Interviewer: The target is a DNA binding protein: MMKTEQAIIELLALPQLADSPARGRFTSGETADAASYLAEDIAEARVRISDEQRDGLLAGIEEYADGDRDLFEAYARLLNPENWE

The starting nanobody, numbered sequentially along its chain, is: AVQLQASGGGFVQPGGSLRLSCAASGFTFSDYPMGWFRQAPGKEREFVSAIGAFDGNTYYADSVKGRFTISRDNSKNTVYLQMNSLRAEDTATYYCARNRRLFPPDYSGEAEYTVWGQGTQVTVSS

Designer: The structures and binding effects are all predictions, so they may be mistaken.

Interviewer: What happens with R101Y, in the binder's CDR3 loop?

Designer: Arg101 hydrogen-bonds to the target's Ser36 and Tyr64, lies against Tyr37 and Glu40, and forms a salt bridge with Glu40. Predicted affinity decreases sharply with tyrosine. The variant has no reliable bound position, probably because a neutral ring cannot replace a positive charge beside this acidic helix.

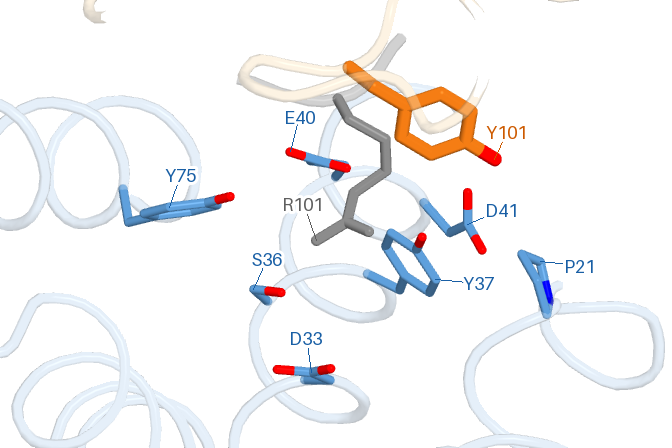
R101Y, with the old side chain gray, the new one orange, and target residues including Ser36, Tyr37 and Glu40 blue. Throughout, dashed lines are the polar contacts of just the one model drawn; the text goes by what most predictions agree on, which may be fewer bonds.

Interviewer: And R100I, next door?

Designer: Arg100 forms a salt bridge with the target's Asp41. With isoleucine, predicted affinity increases, making this the best design so far. Ile100 rests against the target's Glu40 and Glu44. The binder's Arg101 takes over the bridge to Asp41 and trades its hydrogen bond with Ser36 for one to the Tyr37 backbone. Binder Thr114 gains a hydrogen bond to Glu44, while Phe103 loses touch with the target's Leu71. The benefit may come from this rearrangement as much as from isoleucine itself.

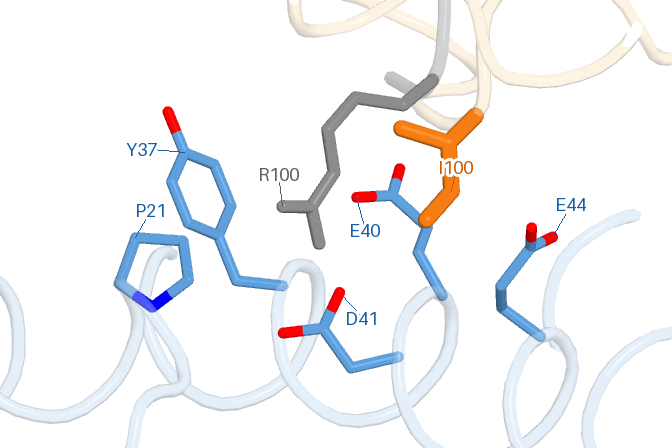
R100I beside the target's Glu40, Asp41 and Glu44.

Interviewer: With Ile100 carried forward, what does D31E do?

Designer: Asp31, in CDR1, touches the target's Ala74 and pairs with the charge of Arg77. The edit decreases predicted affinity, so aspartate stays. Glutamate makes the same contacts, which leaves the loss unexplained.

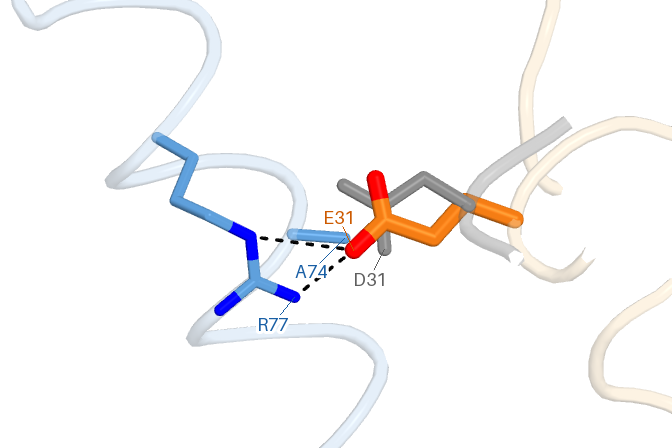
D31E with the target's Ala74 and Arg77.

Interviewer: How does R101Y fare alongside Ile100?

Designer: Arg101 now bridges to the target's Glu40 and Asp41 while also contacting Tyr37. Again there is a large decrease in predicted affinity. No convincing complex emerges, consistent with these acids needing a positive partner.

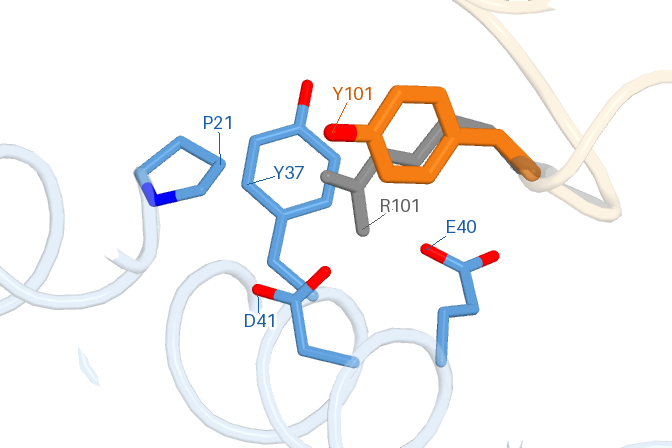
R101Y near the target's Tyr37, Glu40 and Asp41.

Interviewer: What about F103V, further along CDR3?

Designer: Phe103 has a backbone hydrogen bond with the target's Tyr64. Predicted affinity increases, and valine joins Ile100 in the best design so far. Val103 gives up that bond but settles against the target's Leu71. A compact hydrophobic side chain may fit there more easily than a ring.

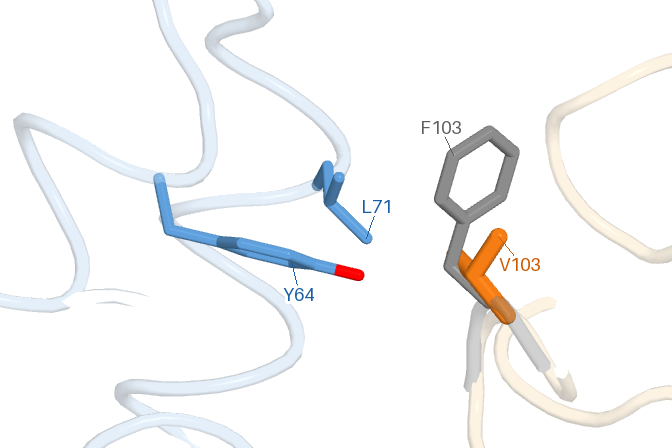
F103V with the target's Tyr64 and Leu71.

Interviewer: What does Y32F do in CDR1?

Designer: Tyr32 only grazes the target's Leu78. Removing its hydroxyl decreases predicted affinity steeply, so tyrosine stays. The binder cannot be placed with confidence, and such a marginal contact does not explain why.

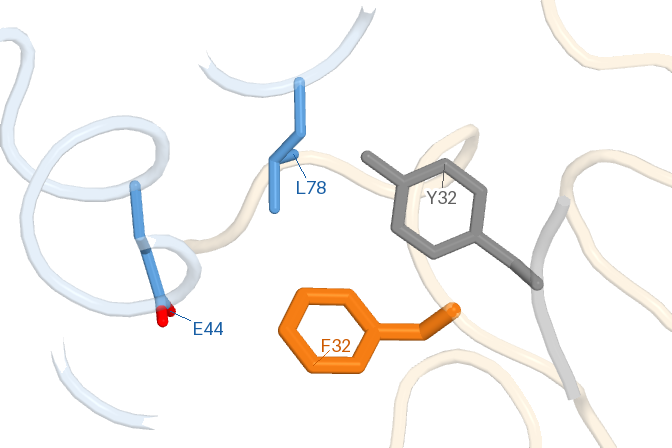
Y32F near the target's Glu44 and Leu78.

Interviewer: Suppose Y32F comes together with I100R and G109P?

Designer: Beforehand, Tyr32 brushes the target's Leu78, Ile100 lies against Glu40 and Glu44, and Gly109 in CDR3 has no lasting target contact. Together the edits increase predicted affinity, and all three enter the best design so far.

Phe32 now packs against Leu78, Arg100 leans on Glu44, and the binder's Thr28 reaches the target's Arg77. Pro109 makes no steady contact either, though proline might stiffen the loop. No single edit can take the credit, but the effect of Phe32 appears to depend on its surroundings.

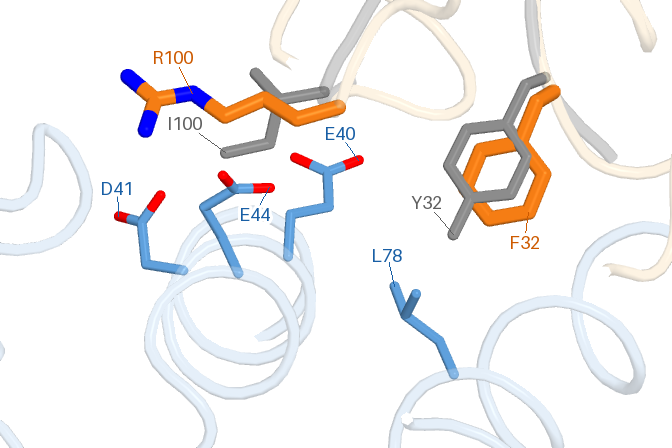
I100R and Y32F with the target's Glu40, Asp41, Glu44 and Leu78.

Interviewer: From that design, what follows from D31K?

Designer: Asp31 still touches the target's Ala74 and bridges to Arg77. Reversing its charge greatly decreases predicted affinity. Lys31 finds no stable partner, and the binder's Thr28, Phe32 and Arg100 lose their packing too. Repulsion from Arg77 plausibly unsettles the wider interface, so Asp31 remains.

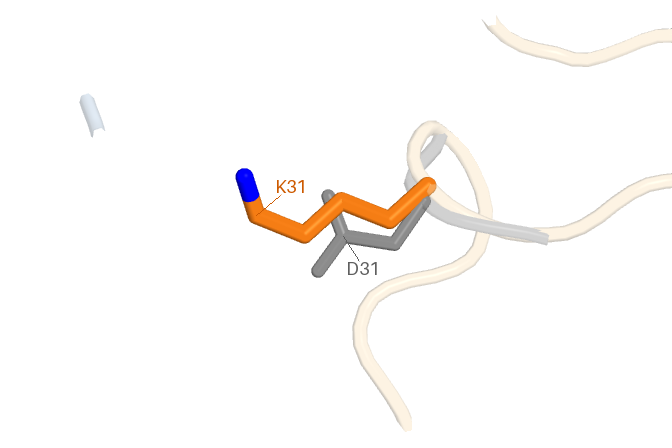
D31K, with the old binder laid onto the new pose.

Interviewer: And P105G, in CDR3?

Designer: Pro105 just skims the target's Tyr37. Predicted affinity is essentially unchanged, and proline is retained. Glycine makes no consistent contact, suggesting that this position contributes little directly.

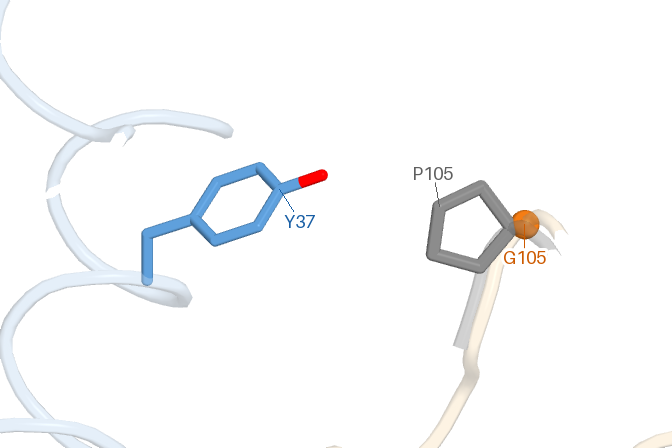
P105G near the target's Tyr37.

Interviewer: How about F54Y, R100T and R101K together?

Designer: Phe54, in CDR2, covers the target's Asp70, Leu71 and Ala74. Arg100 meets the target's Glu44, and Arg101 engages Tyr37, Glu40 and Asp41. The combination brings a large decrease in predicted affinity and is dropped. No dependable pose remains. Lysine keeps the charge but may not reproduce arginine's broad hydrogen-bonding reach, although either of the other edits could be responsible.

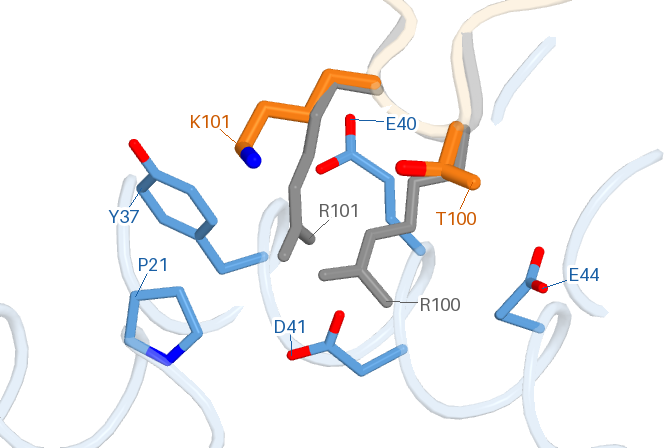
R101K and R100T beside the target's Tyr37, Glu40, Asp41 and Glu44.

Interviewer: What does F54R do on its own?

Designer: It replaces the ring lying across the target's Asp70, Leu71 and Ala74. Predicted affinity decreases severely, and the bound arrangement becomes uncertain. Despite the negative charge of Asp70, this patch seems to need a nonpolar face against its leucine and alanine.

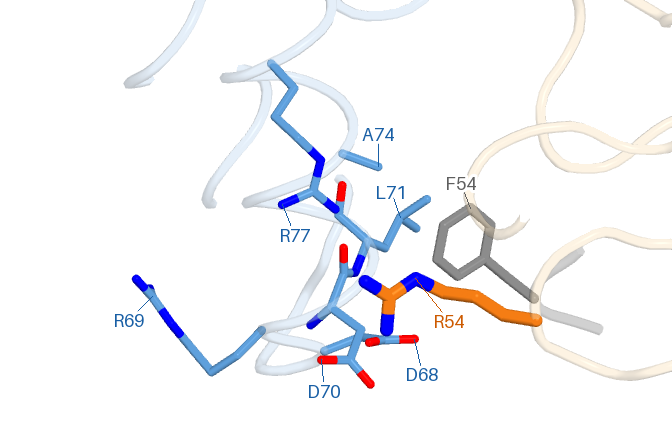
F54R with target residues including Asp70, Leu71, Ala74 and Arg77.

Interviewer: And R100N?

Designer: Arg100 rests on the target's Glu44. Asparagine sharply decreases predicted affinity, leaving no trustworthy pose. Both isoleucine and the stem of arginine offer nonpolar surface to lay against a glutamate's carbons, and short, polar asparagine may offer too little.

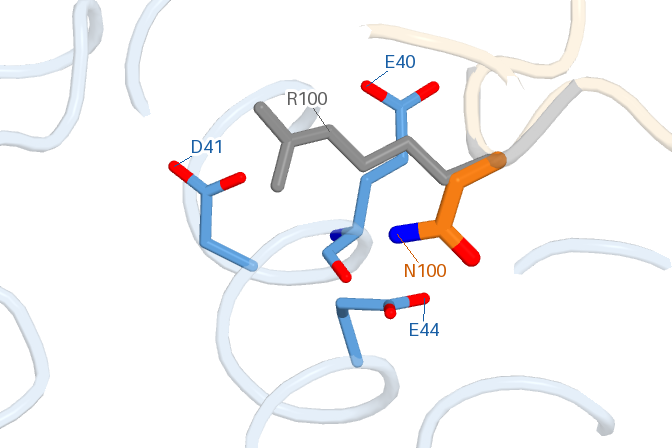
R100N beside the target's Glu40, Asp41 and Glu44.

Interviewer: What about T28Q, in CDR1?

Designer: Thr28 sits against the target's Arg77. Predicted affinity stays about level, so the best design so far keeps threonine. Glutamine touches the same residue, which suggests some freedom in side-chain length here.

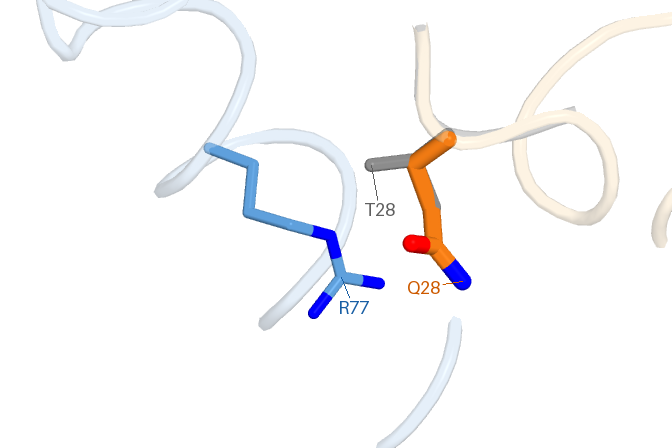
T28Q with the target's Arg77.

Interviewer: Back in CDR3, what comes of L102H?

Designer: Leu102 nestles among the target's Ala74, Tyr75 and Leu78, and has a backbone hydrogen bond with Glu40. With histidine, predicted affinity decreases heavily. There is no well-defined complex, probably because a polar ring suits this hydrophobic patch poorly.

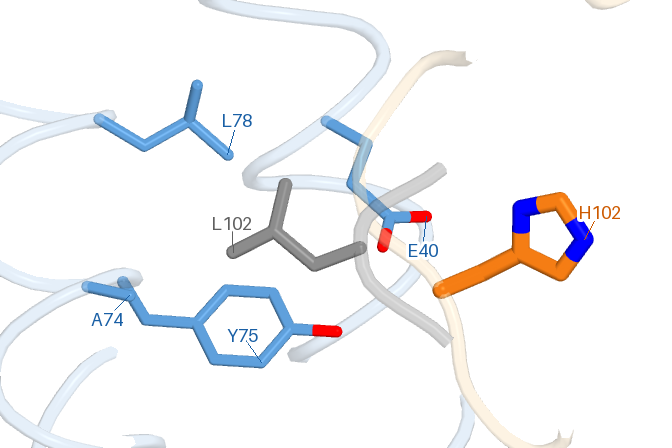
L102H among the target's Glu40, Ala74, Tyr75 and Leu78.

Interviewer: And L102Y at the same position?

Designer: The starting point is again leucine against the target's Ala74, Tyr75 and Leu78. Tyrosine also decreases predicted affinity by a wide margin, with no secure placement. Both replacements are flat rings bearing polar groups, so shape as well as polarity may favor leucine.

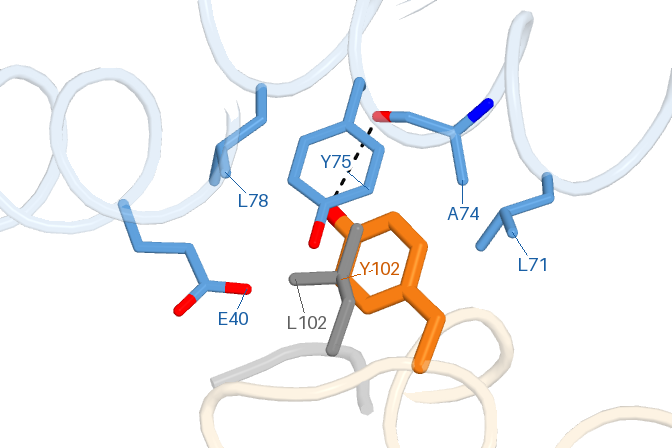
L102Y with target residues including Leu71, Ala74, Tyr75 and Leu78.

Interviewer: What if L102Y is combined with D31M and F32E?

Designer: Alongside those Leu102 contacts, Asp31 meets the target's Ala74 and Arg77, and Phe32 meets Leu78. The decrease in predicted affinity is large, and the pose is unresolved. L102Y is already damaging alone, so the cost of removing the charge at 31 or putting one beside Leu78 cannot be separated out.

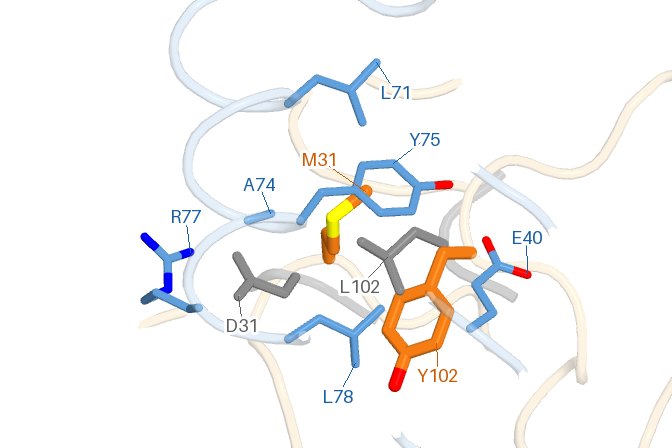
L102Y and D31M with target residues including Ala74, Tyr75, Arg77 and Leu78.

Interviewer: Which design is best overall?

Designer: The one carrying Y32F, F103V and G109P, with position 100 back at arginine. Its predicted affinity is far above the start's, and its interface is modelled with confidence: AVQLQASGGGFVQPGGSLRLSCAASGFTFSDFPMGWFRQAPGKEREFVSAIGAFDGNTYYADSVKGRFTISRDNSKNTVYLQMNSLRAEDTATYYCARNRRLVPPDYSPEAEYTVWGQGTQVTVSS

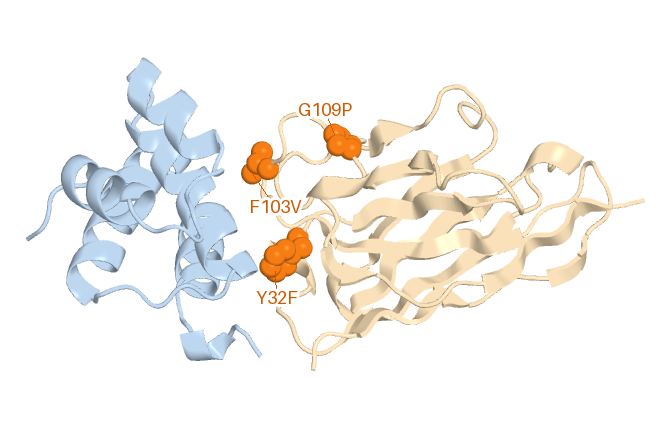
The whole final complex, with the target pale blue, the binder pale orange, and side chains that differ from the start as orange spheres.

Interviewer: So what does this target want from a binder?

Designer: The predictions favor hydrophobic packing flanked by matched charges. Binder Leu102 sits against the target's Ala74, Tyr75 and Leu78, while aromatic Phe54 and compact Val103 cover the target's Leu71. Binder Arg101 pairs with the target's Glu40 and Asp41, and Asp31, preferred over glutamate, pairs with the target's Arg77.

Binder position 100 seems to need enough nonpolar surface to lie against the target's Glu44, which also takes a hydrogen bond from binder Thr114. Phe32 is favored only in the variant that also brings Arg100 and Pro109, while positions 28 and 105 tolerate the replacements tried. The predictions argue against lysine at 31, arginine at 54, asparagine at 100, tyrosine at 101 and polar rings at 102.